Designing a minibinder against protein archease

The target is protein archease: MKTYELIDHTADVGVKAYGKTISEAFENAAKGMFDIITDSSEIENIGQYIIELEAPDLEQLLVDFLSDLLFLNSAKNLVFGFFKVELDEKNNKLAAKIFGEKFNISKHKAGAEIKAVTYHMLEVKNKKPFHVQVLFDI

The starting binder is: SKEEERRRRGREAIINGIGNYYRVKKYGPLLTIEEAYEFTSKVFTTLAEAVKKVEKDPEFNKLLKEAYEVLKKKGELLEELEKLQ

A model of the two together, with the target as the first chain:
Amino acid sequence: MKTYELIDHTADVGVKAYGKTISEAFENAAKGMFDIITDSSEIENIGQYIIELEAPDLEQLLVDFLSDLLFLNSAKNLVFGFFKVELDEKNNKLAAKIFGEKFNISKHKAGAEIKAVTYHMLEVKNKKPFHVQVLFDI
Amino acid sequence: SKEEERRRRGREAIINGIGNYYRVKKYGPLLTIEEAYEFTSKVFTTLAEAVKKVEKDPEFNKLLKEAYEVLKKKGELLEELEKLQ
Repeated sequence: MKTYELIDHTADVGVKAYGKTISEAFENAAKGMFDIITDSSEIENIGQYIIELEAPDLEQLLVDFLSDLLFLNSAKNLVFGFFKVELDEKNNKLAAKIFGEKFNISKHKAGAEIKAVTYHMLEVKNKKPFHVQVLFDI
Repeated sequence: SKEEERRRRGREAIINGIGNYYRVKKYGPLLTIEEAYEFTSKVFTTLAEAVKKVEKDPEFNKLLKEAYEVLKKKGELLEELEKLQ
């Protein structure tokens, strides 16, 4: 099964990501975002980071999750290749373990620079087939 | 329309900039002083550019109110921002 696919809309790029669970769709959306950022470079998952979030709904959790990842990319020059997301849907909480390394121009390609995660055409389908859709401002 | 798209992008840029200000606070313990300074400077530059794109728009106050409502839903709105309303 395809984990994600790229989508284009006007000047934006995005991902539509699938999973066997909605948590897995979140993970695959993050993978797609970093494949855009690194032009699908191989990433060593040697560093570990933690993200904890609370939001009013799953849509906001997705935006906040990807935005926190983008923040760490921009502020710490990190790139991530593996994501383990746990959703507490009853309480609208997200906890994630994120794995990657510092961006290294000798090792990684620079793909598209993502300025922001947007709310445009945002979608979270929390039933089979589980998927999410998100556009990025580039 | 092109005008509606510009307004949407302006609103989203303002929301993103404010959100990133709060991420500097959230992830502050992970940042060096230099990293915090450089990223905070980028945040303010981005916000200033977003405001410039919409400050002469007759709908500017509407765009600001729309950004405020999104941030209120996220629970990231500080008391200081509420005082501006």

All structures and binding effects described here are predicted by computation rather than measured in a laboratory.

The first step applies R8G/R9P to the starting binder, our initial reference, and predicted affinity falls. Both arginines, on the binder's first helix, form salt bridges with target D12, while R9 also pairs with target D137 and R8 rests against target H120. Glycine and proline keep none of these contacts, and the binder shifts. Both also tend to destabilize helices, which may add to the cost.

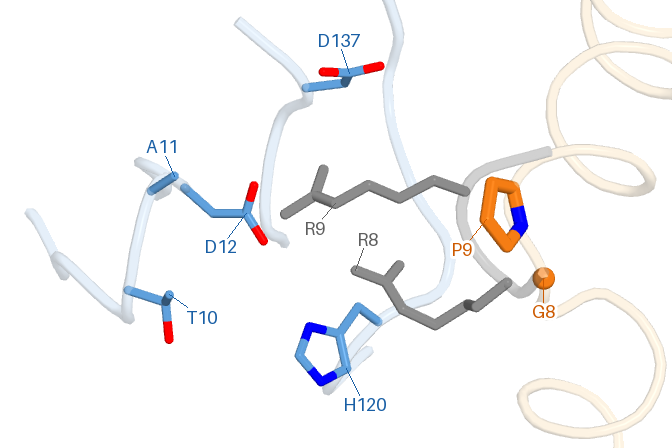
Binder replacements R8G/R9P, with old side chains in gray, new ones in orange, and target residues including D12, H120 and D137 in blue. The close-ups each come from a single predicted structure, whose polar contacts are dashed; the discussion ignores those that don't recur across predictions.

With R8Y/N20I, the binder is much less likely to bind, by the model. Tyrosine cannot reproduce R8's charge pairing with target D12, while the original N20 only grazes target F71. The variant cannot be placed reliably, so the missing charge is only a possible explanation.

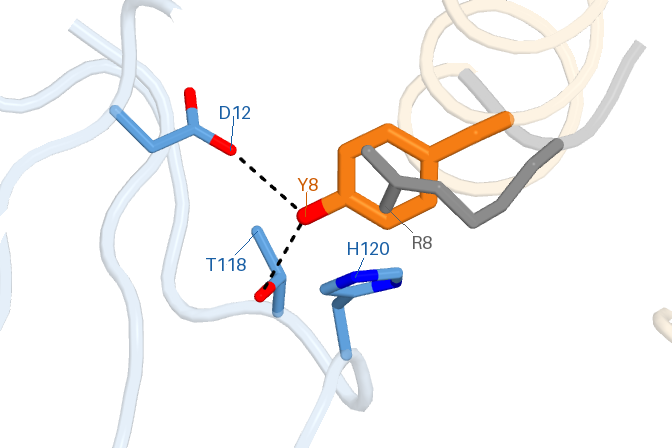
R8Y beside target D12, T118 and H120.

Next comes N16V/R23L, and predicted affinity falls sharply. In the reference, binder N16 lies against target A116, and binder R23 bridges target D64 and D68 while touching S67 and F71. No dependable pose emerges, plausibly because leucine offers that acidic patch no positive charge.

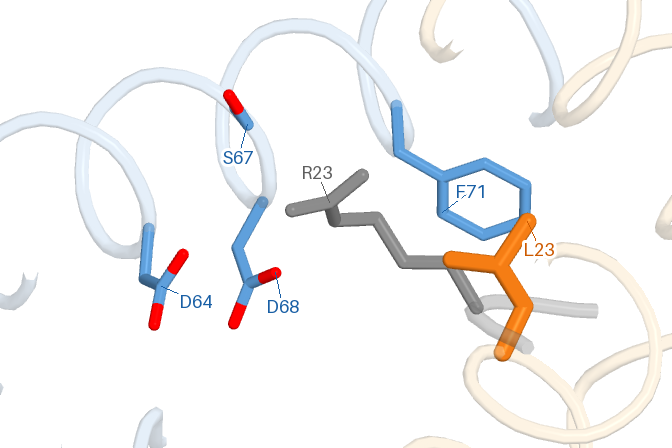
R23L beside target D64, S67, D68 and F71.

The R23Y/K42R variant is predicted to bind far more weakly. Tyrosine also removes R23's charge, and the second replacement alters a lysine on the binder's second helix that hydrogen-bonds to target S74. Arginine could in principle donate such a bond, but the variant's position is too uncertain to tell.

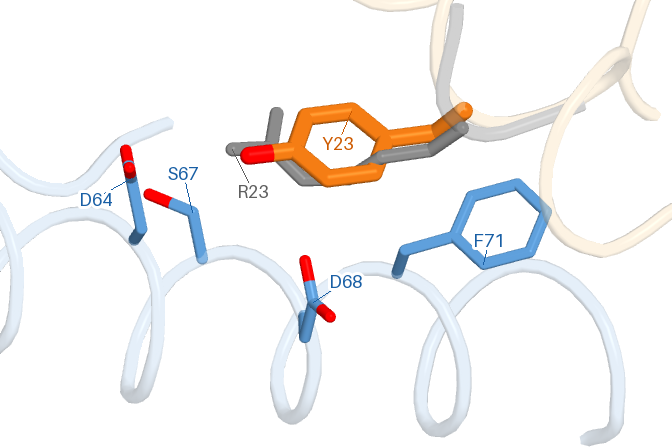
R23Y with target D64, S67, D68 and F71.

After E12D/Y27L, the modelled interface deteriorates severely. Binder Y27 hydrogen-bonds to target D68 and nestles against D68, F71 and L72. Leucine loses the bond and the L72 contact, and binder V24 comes away from target F71. Meanwhile, shortening binder E12 reduces its packing against target T118 to a glancing touch. Both positions may need the reach of their original side chains.

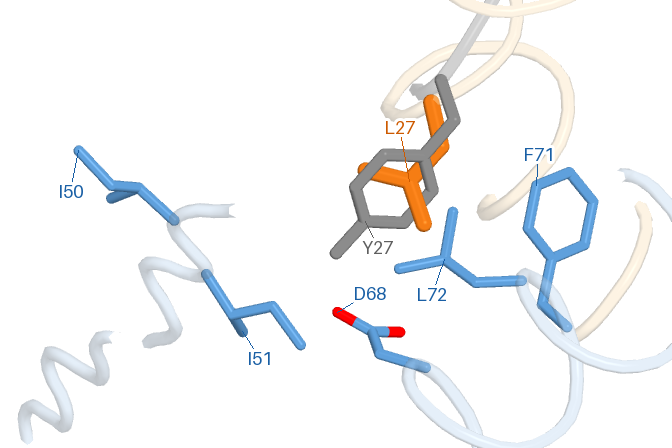
Y27L near target D68, F71 and L72.

Introducing R23E/V24I lowers predicted affinity greatly. Glutamate puts a negative charge where R23 faces target D64 and D68, so repulsion is a likely cause. Isoleucine adds bulk where V24 meets target F71, though without a trustworthy pose its effect is unclear.

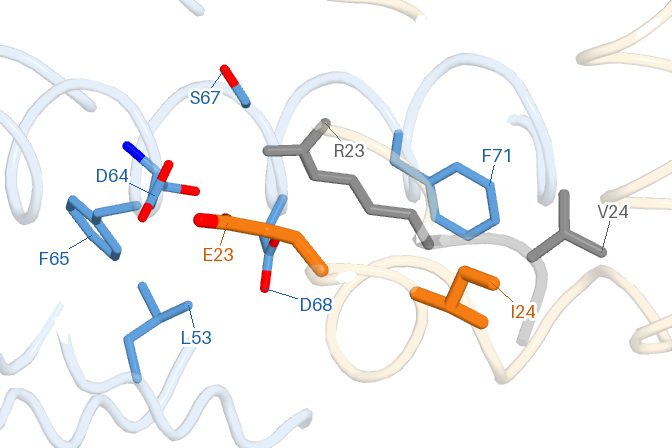
R23E/V24I laid onto the reference pose, near target D64, D68 and F71.

The step P29E/F60M leaves predicted affinity about the same. Neither binder position makes lasting contact with the target, before or after. A salt bridge between binder K74 and target D64 disappears, suggesting that it is dispensable. The starting binder remains the reference.

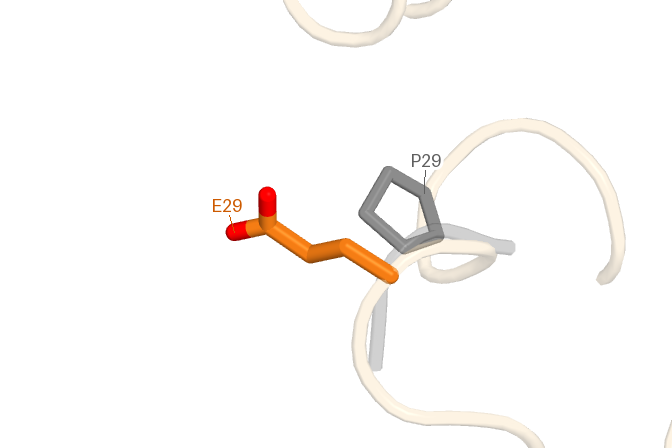
P29E, with no target residue near enough to draw.

For R8Y/Y27I, the model makes binding much less likely. Binder position 8 gives up the charge that pairs with target D12, and position 27 gives up both the hydroxyl that bonds to target D68 and the ring beside F71 and L72. Either loss could matter, but there is no reliable complex to inspect.

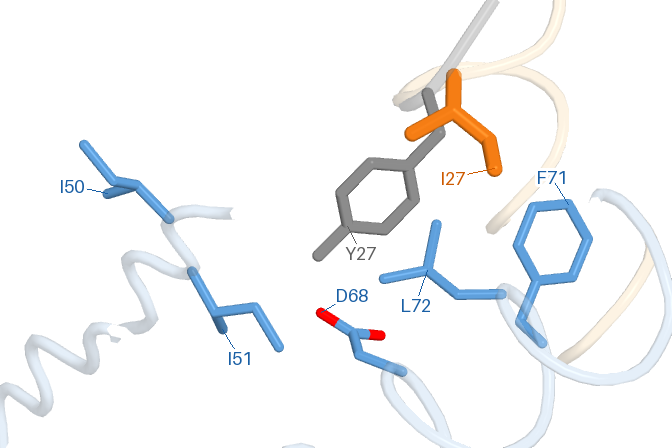
Y27I near target D68, F71 and L72.

With F39E/F60L, predicted affinity rises. On the binder's second helix, F39 lies against target F71, S74 and A75. Glutamate still meets F71 and A75 and adds a hydrogen bond to S74, which may suit this partly polar spot better. Binder loop position 60 has no stable target contact either way, but could contribute indirectly. The gain comes despite binder R8 losing its bridge to target D12 and binder N16 leaving target A116. Both replacements carry forward into the new reference.

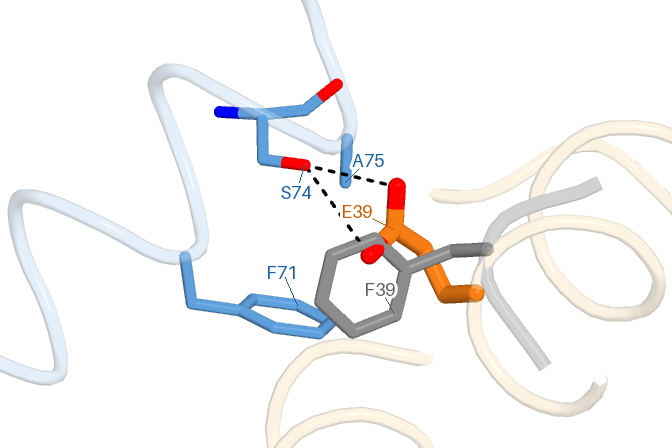
F39E beside target F71, S74 and A75.

Adding G28A/I33L gives a binder predicted to bind much more tightly. Neither position holds a contact with the target before or after, so direct contacts do not explain the result. Alanine favors a helix more than glycine does and may steady the turn carrying binder K26 and Y27. Leucine may likewise suit the second helix better than isoleucine. This variant becomes the reference.

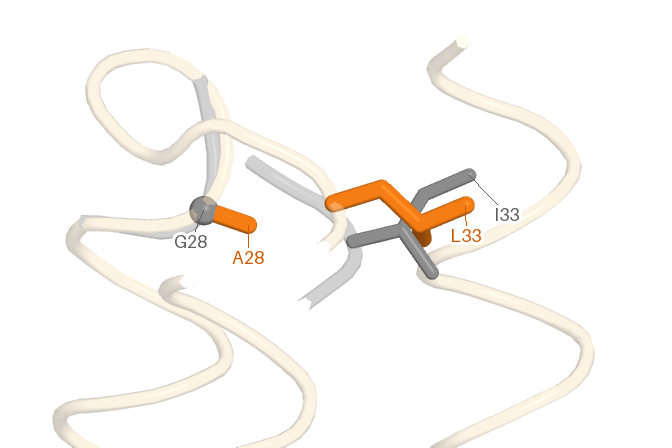
G28A/I33L, with no target residue near enough to draw.

Under K26R/E35W, the modelled interface deteriorates markedly. Arginine keeps K26's salt bridge to target D68 but loses its hydrogen bond to the backbone of target E52. Tryptophan trades E35's salt bridge with target K76 for packing against S74 and A75. Binder E39, perhaps crowded, loses its contact with target F71 and its bond to S74, and binder E12 loses a bond to the backbone of target H120.

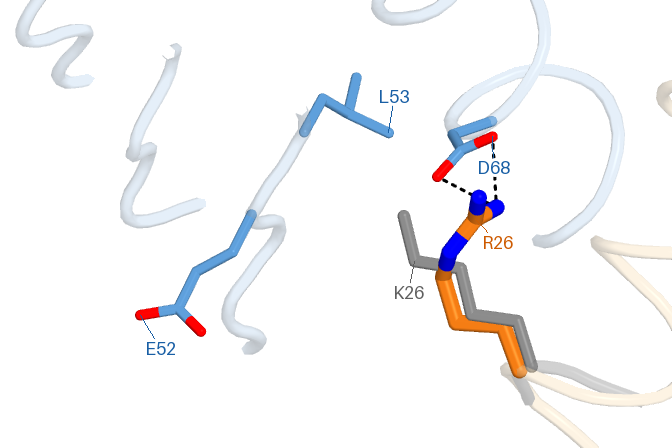
K26R beside target E52, L53 and D68.

The pair E12Y/Y21F brings a steep fall in predicted affinity. In the reference, binder E12 lies against target T118 and Y119 and hydrogen-bonds to the backbones of Y119 and H120. Tyrosine packs along this loop but keeps only the H120 bond, suggesting that a carboxylate fits better. Binder position 21 has no persistent target contact in either form. New links from binder R9 to target D137 and binder K42 to target S74 do not compensate.

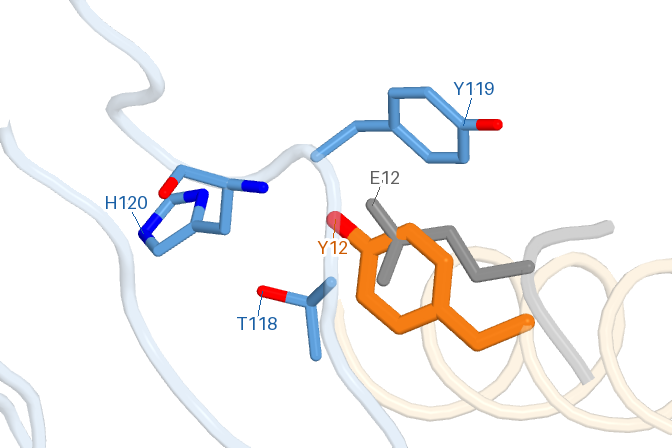
E12Y beside target T118, Y119 and H120.

The N20Y/L30V variant is predicted to bind more weakly. Tyrosine settles against target F71, which N20 only brushes, and valine preserves the hydrogen bond from binder position 30's backbone to target K76. However, binder E39 loses both its bond and its packing with target S74, which may outweigh the added aromatic contact.

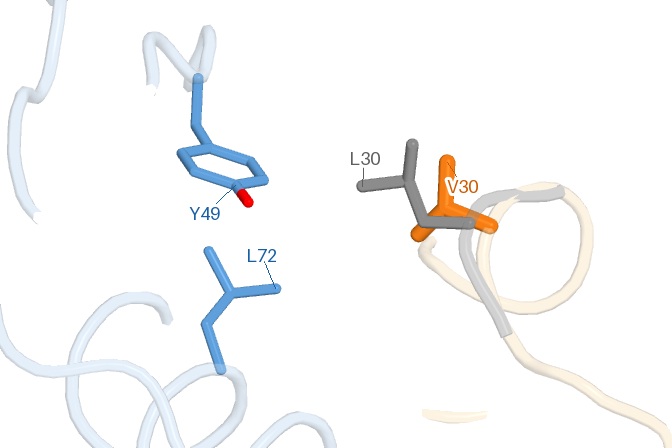
L30V near target Y49 and L72.

With R23V/K26Y, binding becomes far less likely, by the model. In the reference, both binder residues pair with target D68, and R23 also pairs with target D64. The variant finds no convincing placement, probably because neither new side chain can balance these acids.

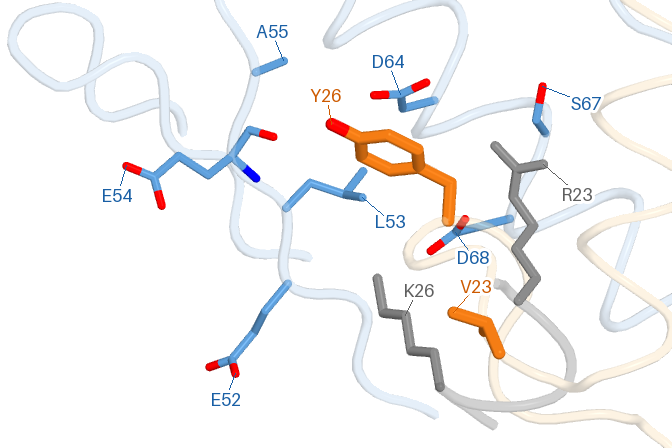
R23V/K26Y laid onto the reference pose, near target E52, D64 and D68.

Trying E12V/L31N sends predicted affinity far down. Valine's side chain cannot accept the hydrogen bonds that E12 receives from the target's Y119 and H120 backbone. Polar asparagine replaces a binder loop leucine that leans on target K76. The pose is uncertain, and either change could be responsible.

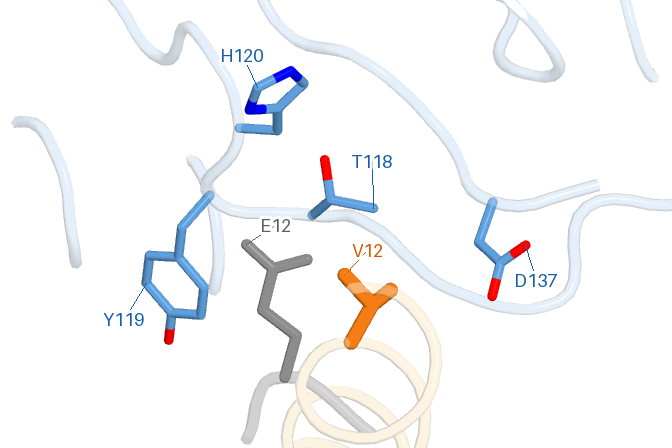
E12V laid onto the reference pose, near target T118, Y119 and H120.

The R23V/E39D binder is predicted to bind much more weakly. Valine cannot form R23's salt bridges to target D64 and D68, and aspartate may be too short to preserve E39's bond to target S74. No reliable pose is available to check this, as with every other variant that replaces R23.

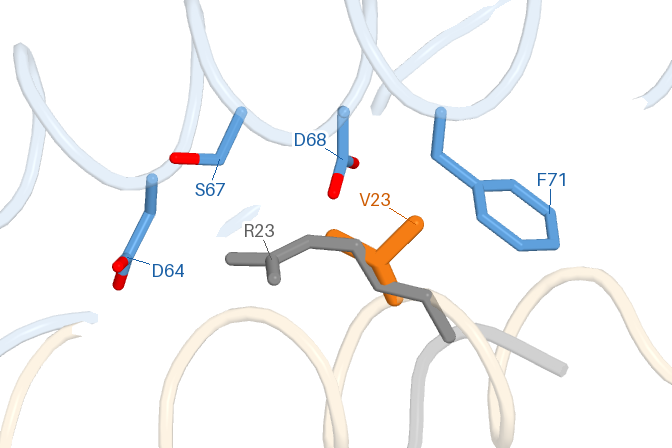
R23V beside target D64, S67, D68 and F71.

The best design overall carries G28A/I33L/F39E/F60L. Its interface is modelled with confidence, and it is predicted to bind much more tightly than the starting binder.

Its sequence is: SKEEERRRRGREAIINGIGNYYRVKKYAPLLTLEEAYEETSKVFTTLAEAVKKVEKDPELNKLLKEAYEVLKKKGELLEELEKLQ

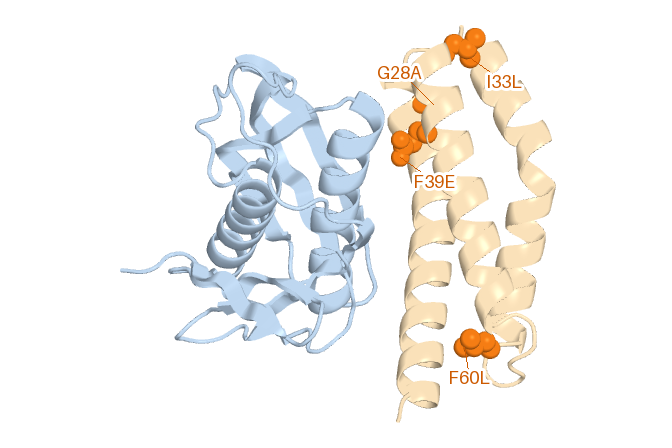
The whole final complex, with the target pale blue, the binder pale orange and the side chains of G28A/I33L/F39E/F60L as orange spheres.

For this target, the predictions favor long, positive side chains at binder R23 and K26, facing the acidic patch of target D64 and D68. Beside them, binder Y27 supplies a ring and a hydroxyl, and binder V24 a small hydrophobic contact with target F71. Earlier along that helix, binder E12 offers a carboxylate to the target backbone at Y119 and H120, and binder R9 pairs with target D12. Binder R8, I15 and N16 add packing against target H120, Y119 and A116, respectively.

Beyond the first helix, the favored design meets target K76 with hydrophobic L31 and acidic E35, and target S74 with the hydrogen-bond acceptor E39. Helix-friendly residues at binder positions 28 and 33 are favored together, even without direct contacts.

Because the replacements come in pairs, each position's importance remains an inference. Still, the predictions argue against removing or reversing the binder's charge at R23, shortening E12 or Y27, putting bulky aromatics in place of E12 or E35, and introducing glycine and proline at R8 and R9.